# Fitting a helical minibinder to a single-stranded DNA-binding protein

The surface this binder covers is a patch of strands and flanking loops on a single-stranded DNA-binding protein from Nitrospirota. An 83-residue minibinder lies across it, making contact through its second and third helices and a short loop.

Target sequence: MLQVADLVSHPEQYNRQVVVVVGQVADLQTATNRRGKSFYGFLLKDTNGAVKVIGKGKTLVQNGENIVVEGKFSRLRRTGRAIIYNEIQARRILSLDRFSSELIG

Starting binder: DKEIKKIIEELVEELIKLLAKHVLKKVVNLLKKQFEKFKKSPASKKAYRGILSIADFFESVVEDKKARKKIREIIEKIEKLLQ

In silico complex, binder last:
């Protein structure tokens, strides 16, 4: 299990690997694509850094929530003309601030 | 009801002690905070399901095989109490 600082300090070490990272949710945003599928994105922050997190479907996390994210880390991902740095594609999210099963899986 | 909750509280304390050996201290401290709130709250099926989800998550991410078995045993004990 990693802190956010571990990823941002050593992105090559964790590139394309499944990681388990603890942090706090910031800047939560949700969107629906052209096919009607829901997506979410947020920053996972600690005292020493932040990484981006994206996922499919609807999420129940809230800004300020302490969570654990399991997902695939990418140092760099191309999306159209943009390059996204230090991003986790979430597979599972666990809340550390409440007992709810809706965030796992 | 209250008796079942007290037994689950003891199993959760066992879980937290086990996780403290294998998981980041700040995660364990946050879990301890949530368990203190659980102790003060009325019994609820939602809270029990949340505890099981937490235990199941950490069973899947803890690398030590003996620790994983102990987490599974705690999960099974809680599940039996809730049947």
């Amino acid at each position: 299990m990693l802190q956010v600082a571990d990823l941002v300090s050593h992105p090559e070490q964790y590139n394309r690997q499944v990681v388990v990272v603890v942090g706090q949710v910031a800047d939560l945003q949700t969107a629906t694509n052209r096919r009607g599928k829901s997506f979410y994105g947020f920053l996972l922050k600690d005292t020493n850094g932040a990484v981006k997190v994206i996922g499919k479907g609807k999420t129940l996390v809230q800004n300020g929530e302490n969570i654990v994210v399991e997902g695939k880390f990418s140092r760099l991902r191309r999306t159209g003309r943009a390059i996204i740095y230090n991003e986790i594609q979430a597979r599972r999210i666990l809340s550390l601030d409440r007992f709810s099963s809706e965030l796992i899986g | 009801d209250k008796e079942i909750k007290k037994i689950i509280e003891e199993l959760v304390e066992e879980l937290i002690k086990l996780l403290a050996k294998h998981v980041l201290k700040k995660v364990v401290n946050l879990l301890k905070k949530q368990f203190e709130k659980f102790k003060k709250s009325p019994a609820s099926k939602k809270a029990y399901r949340g505890i099981l989800s937490i235990a199941d998550f950490f069973e899947s991410v803890v690398e030590d095989k003996k620790a994983r078995k102990k987490i599974r045993e705690i999960i099974e004990k809680i599940e039996k109490l809730l049947q």

The structures here are computed, and every change in binding is a prediction rather than a measurement. Each candidate adds mutations to the template, the best design so far, and is compared with it.

## Around the target's Phe99 and Arg92

What does Q34M/F38I/F58L do to the starting design? It is expected to make a much weaker binder, with no reliable placement on the target. The binder's Gln34 originally hydrogen-bonds to the backbone of target Asp97 and Arg98, which methionine's side chain cannot do. The phenylalanines rest on target Phe99, Met1 and Leu94, where smaller replacements may leave gaps.

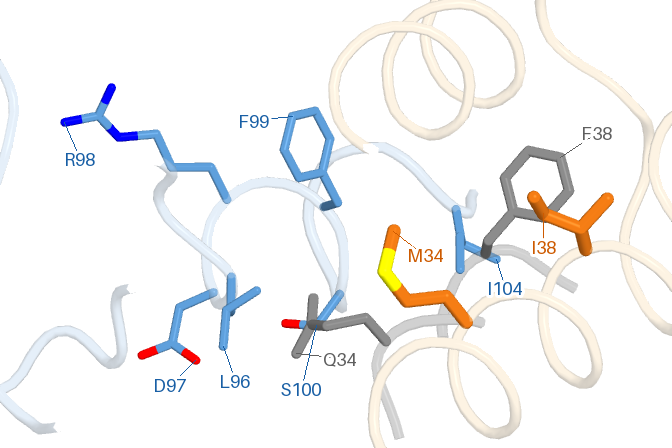
Q34M and F38I near target Leu96, Asp97, Arg98 and Phe99, with old side chains gray, new ones orange and target residues blue. Dashes in these pictures mark polar contacts in a single prediction; a bond that most other predictions lack is treated as absent in the text.

How does K6R/H22V/S53N fare? This candidate is expected to be a stronger binder and becomes the template. Binder positions 6 and 22 make no lasting contact. Ser53 only leans on target Ser101, whereas Asn53 hydrogen-bonds to the backbone of Ser100 and Ser101. The longer amide plausibly helps, though it is not tested alone.

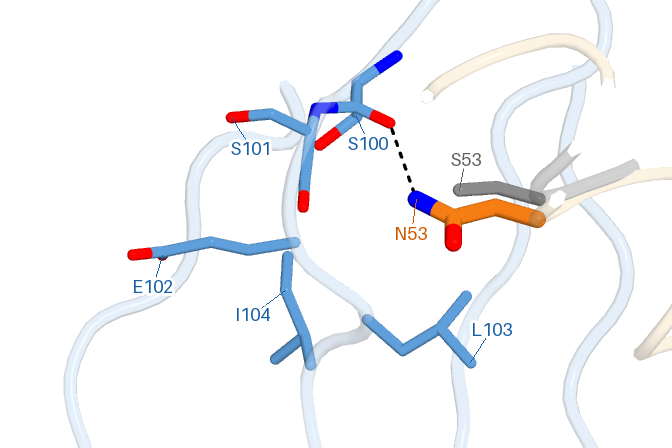
S53N beside target Ser100, Ser101 and Glu102.

What follows from F38D/K46Y/S60Q? A much weaker binder is expected, and its position on the target is uncertain. Aspartate puts a charge where the binder's Phe38 meets target Phe99, a likely cost. Binder Lys46 only grazes that ring, and Gln60 replaces a serine that hydrogen-bonds to target Arg92.

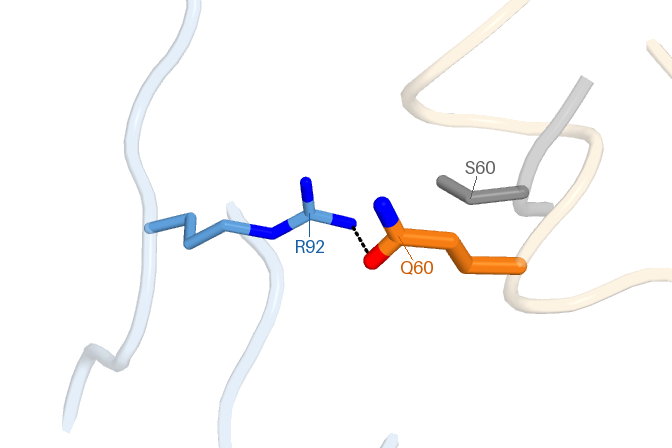
S60Q with target Arg92.

Where does K2E/E9F/I54V/S60A lead? It leads to a new template, expected to be a stronger binder. The first two mutations lie outside the interface. The binder's Val54 keeps target Leu94 but gives up Phe99, while Ala60 trades the hydrogen bond to Arg92 for packing. Binder Phe57 now reaches target Ile93, and Val61 reaches Glu70, so smaller side chains may let helix 3 settle closer.

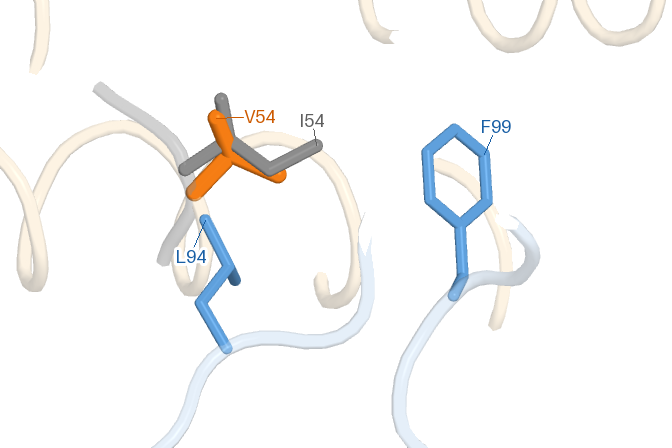
I54V with target Leu94 and Phe99.

## Leu96 and the neighboring loops of the target

What about L30E/G50A/N53S/V54I? This one is expected to be a far weaker binder. Its Glu30 still touches target Leu96 but loses Asn66 and sits near Asp97, where like charges probably repel. Binder Ala50 and Ile54 both contact target Phe99, and the restored Ser53 leans on Ser101, without rescuing the combination.

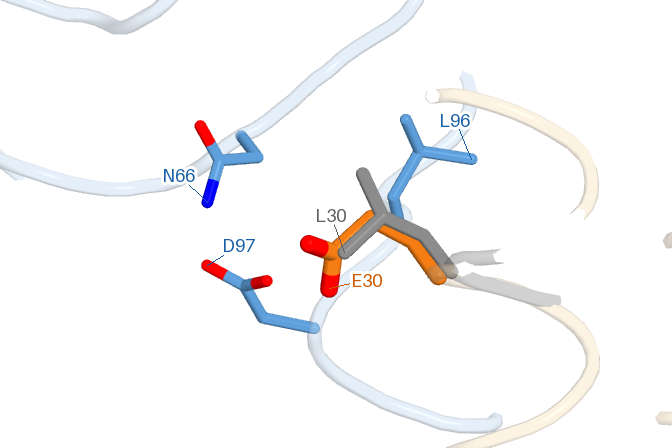
L30E among target Asn66, Leu96 and Asp97.

How does L31I/G50L compare? The pair is expected to give a stronger binder and is carried forward. The binder's Ile31 keeps leucine's contact with target Leu96. Gly50 hardly reaches target Phe99, but Leu50 lies against the ring, and Asn53 gains a hydrogen bond to that residue's backbone. Covering the ring with a nonpolar side chain is a plausible reason, although the two mutations arrive together.

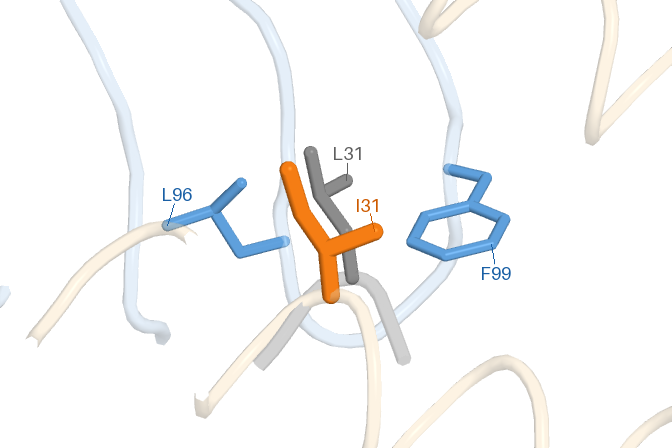
L31I with target Leu96 and Phe99.

What comes of L24I/K26Q/I31E/F58Y? The expectation is a much weaker binder, for which no dependable pose emerges. Glu31 brings charge to a spot that faces target Leu96, and Tyr58 adds a hydroxyl near target Met1 and Leu94. Ile24 reshapes the contact with target Met1 and Leu2, while the replaced Lys26 only brushes Asp46.

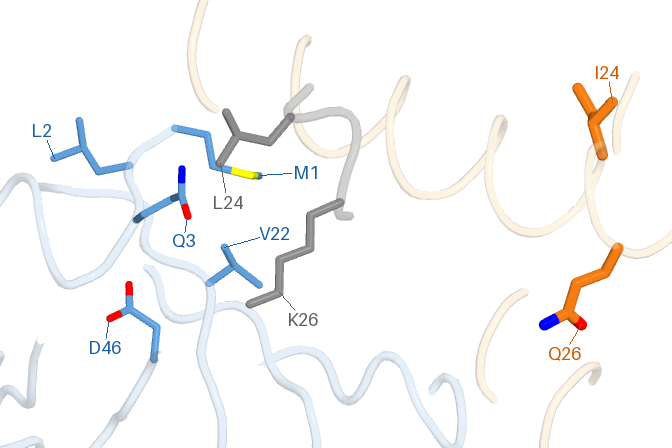
L24I and K26Q, laid onto the earlier design's pose, near target Met1, Leu2, Gln3 and Asp46.

What is the effect of I7K/F38M/S41L? A weaker binder is expected. Binder position 7 stays clear of the target, and the template's Phe38 has by now lost its contact. Met38 regains target Phe99 and Leu41 skims Leu103, but the binder's Ile51 and Asn53 let go of Phe99. New contacts can come at the price of existing ones.

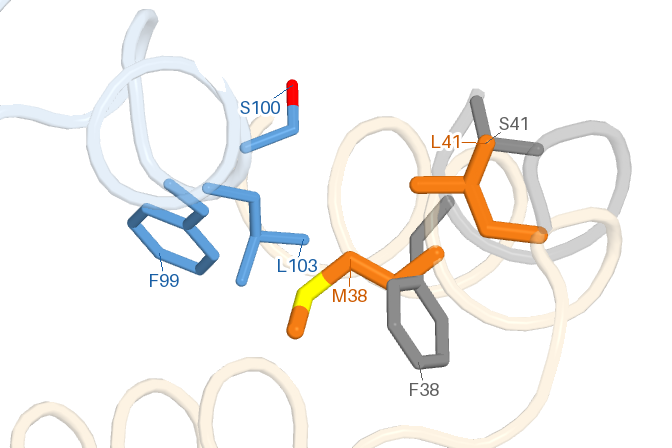
F38M and S41L near target Phe99, Ser100 and Leu103.

How does L24W/K26Y/V27L/V54Y turn out? It is expected to be a much weaker binder, and the prediction cannot place it with confidence. In the template, Leu24 and Val27 cover target Met1, Val27 also meets Val22 and Leu96, and Val54 touches Leu94 and Phe99. The replacements are bulkier, so crowding is a reasonable guess.

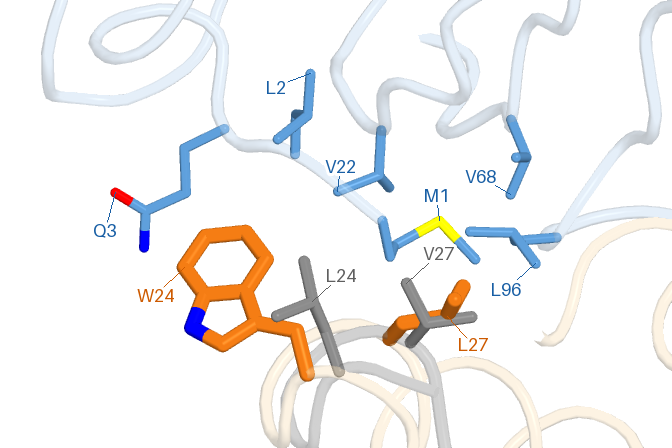
V27L and L24W near target Met1, Leu2, Val22 and Leu96.

## The binder's outskirts and the target's strands

What does I7K/E13D/D56K bring? It is expected to be a weaker binder, although none of these positions steadily touches the target. The binder's Lys26 gains a hydrogen bond to target Gln3 and Phe35 reaches Phe99, while Leu24 loses Leu2 and Ile51 loses Phe99. Swapping isoleucine for lysine could disturb the binder's own packing.

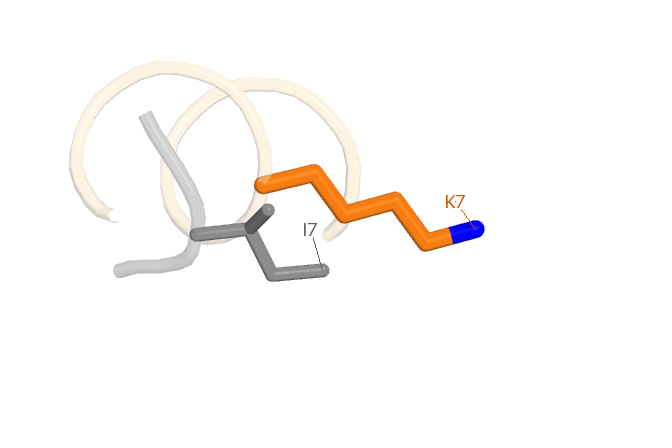
I7K, with no target residue close enough to draw.

And D1S/K17E? Here the expected result is a weaker binder. Neither binder position holds a contact before or after, so the interface offers no explanation.

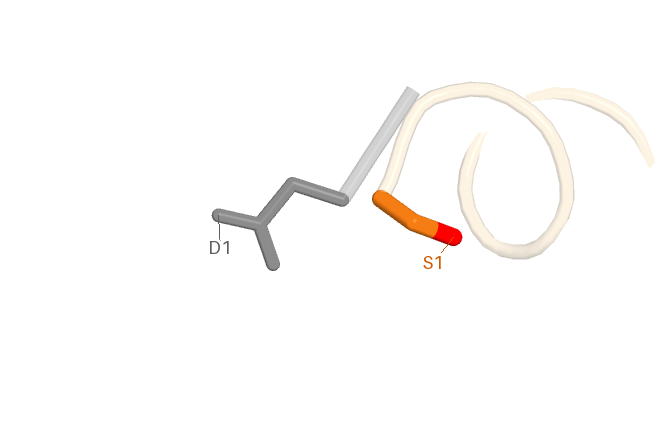
D1S, with no target residue within drawing range.

What happens with L30F/I31P/F57L/V61I? The candidate is expected to be a far weaker binder and finds no convincing pose. Proline probably disrupts helix 2 where it meets target Leu96. Leu57 also removes the ring that spans target Val68, Arg92, Ile93 and Leu94, while Phe30 and Ile61 add bulk at existing contacts.

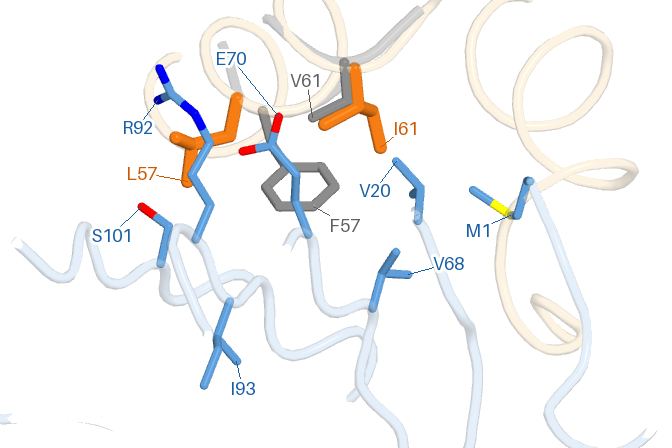
F57L and V61I, laid onto the earlier design's pose, near target Val20, Val68, Glu70 and Arg92.

Where does L18V/F38M land? It is expected to be a much weaker binder. Neither position touches the target steadily, yet the binder's Leu30 loses target Asn66, and Ile51 and Asn53 lose Phe99. Both candidates carrying Met38 shed those Phe99 contacts, hinting at an indirect effect, but neither isolates it.

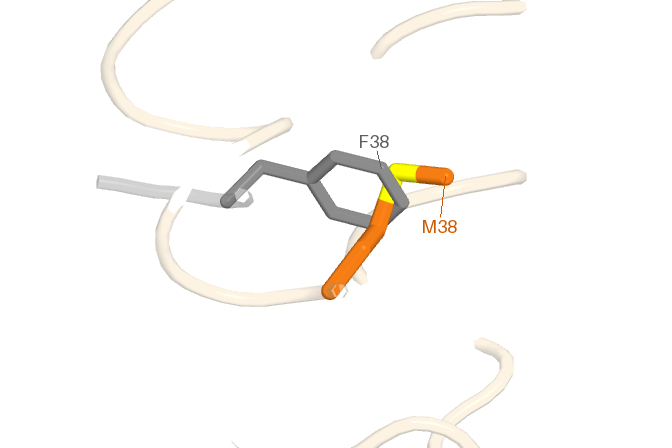
F38M, with the old binder laid onto the new pose and no target residue near enough to draw.

## Across the middle of the patch

What does V27R/I51K do? A much weaker binder is expected, with no trustworthy arrangement of the complex. The binder's Val27 sits among target Met1, Val22 and Leu96, and Ile51 rests on Phe99. Long, charged side chains are likely costly to bury against these nonpolar partners.

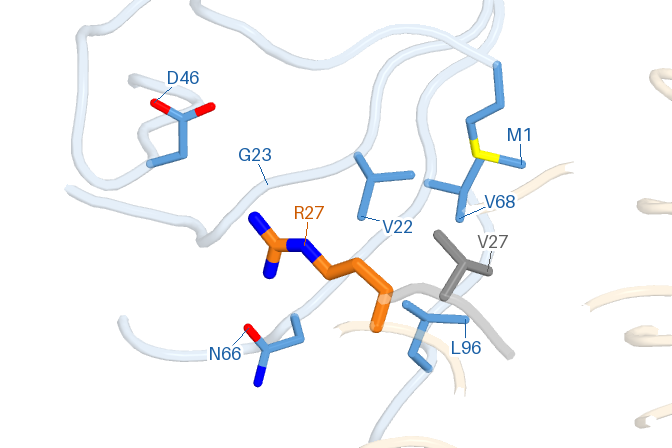
V27R among target Met1, Val22, Val68 and Leu96.

How does L30V/Q34M/L50K/F57Y perform? It is expected to be a far weaker binder whose pose remains unresolved. Val30 shortens the side chain facing target Asn66 and Leu96, Met34 removes the amide beside Asp97, and Lys50 brings charge to Phe99. Tyr57 adds a hydroxyl against the target's strands. Any of these could contribute.

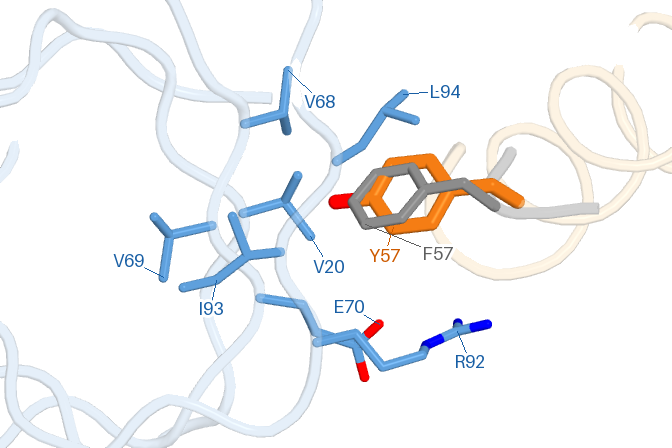
F57Y near target Val68, Glu70, Arg92 and Leu94.

What about L24P/I31L/L50G/A60S? This candidate is expected to be a weaker binder. Its Pro24 keeps target Met1 but loses Leu2, Leu31 still meets Leu96, and Gly50 scarcely reaches Phe99. Ser60 recovers its hydrogen bond to target Arg92, while binder Phe57 and Val61 lose Ile93 and Glu70. That fits the idea that alanine lets helix 3 sit closer.

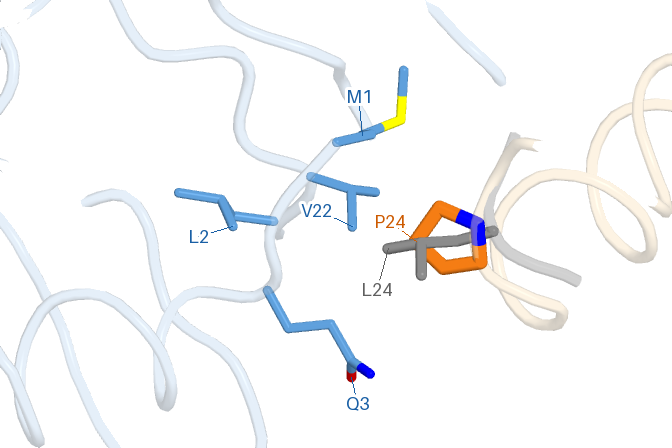
L24P beside target Met1, Leu2, Gln3 and Val22.

What results from D56K/L82I? The prediction is a weaker binder, with both sites off the interface. The binder's Ile31 and Phe35 pick up target Phe99 as Ile51 and Asn53 release it, and Phe58 loses Met1. The contacts do not show why distant mutations cause this rearrangement.

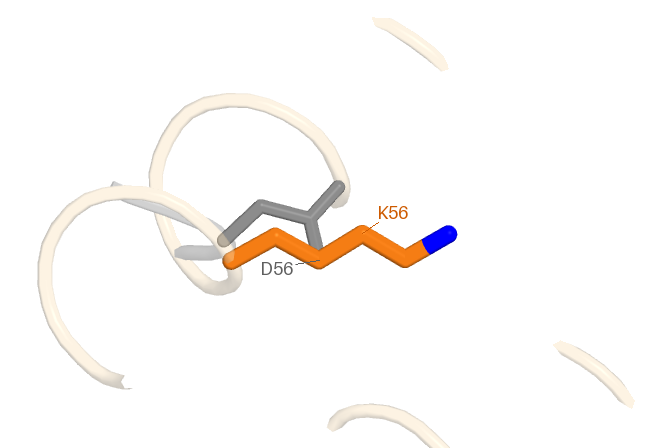
D56K, with no target residue close enough to show.

How does V23I/L30M/V54L/F57Y measure up? It is expected to be a much weaker binder. Ile23 and Met30 keep their target partners, and Tyr57 adds hydrogen bonds to the backbone of target Val68, Glu70 and Arg92. However, Leu54 loses Phe99 and only grazes Leu94, while binder Ile31 loses Leu96 and Asn53 its hydrogen bond. The new bonds apparently cannot repay the looser fit.

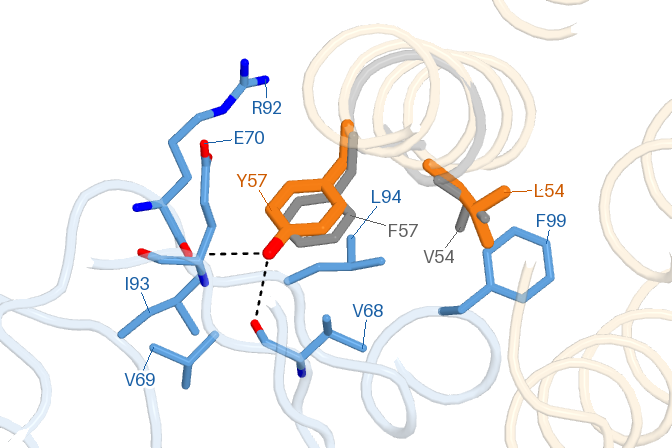
F57Y and V54L near target Val68, Glu70, Arg92, Leu94 and Phe99.

## The whole interface

The best design carries K6R/H22V/S53N, K2E/E9F/I54V/S60A and L31I/G50L. It is expected to be a much stronger binder than the start, and its interface is predicted with confidence.

Final binder: DEEIKRIIFELVEELIKLLAKVVLKKVVNLIKKQFEKFKKSPASKKAYRLILNVADFFEAVVEDKKARKKIREIIEKIEKLLQ

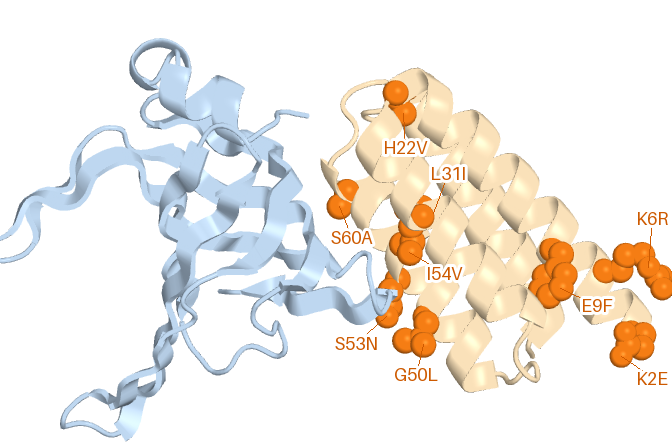
The final complex, with the target pale blue, the binder pale orange and side chains that differ from the start as orange spheres.

The predictions favor a close-fitting, mostly nonpolar face, although grouped mutations leave each residue's share uncertain. Aliphatic side chains at binder positions 23, 24, 27, 30 and 31 cover the target from Met1 to Leu96. Phenylalanines at 57 and 58 lie over target Leu94 and its surroundings, with small Val54, Ala60 and Val61 alongside. Binder Leu50 and Ile51 enclose target Phe99, joined by the amides of Gln34, next to Asp97, and Asn53, which bonds to the backbone.

The predictions disfavor charges at binder positions 27, 30, 31, 50 and 51, especially an acid near target Asp97. They also argue against proline in helix 2, extra bulk at 27 or 54, and trading packing for hydrogen bonds. Even positions that never touch the target call for care, since changing them can weaken predicted binding.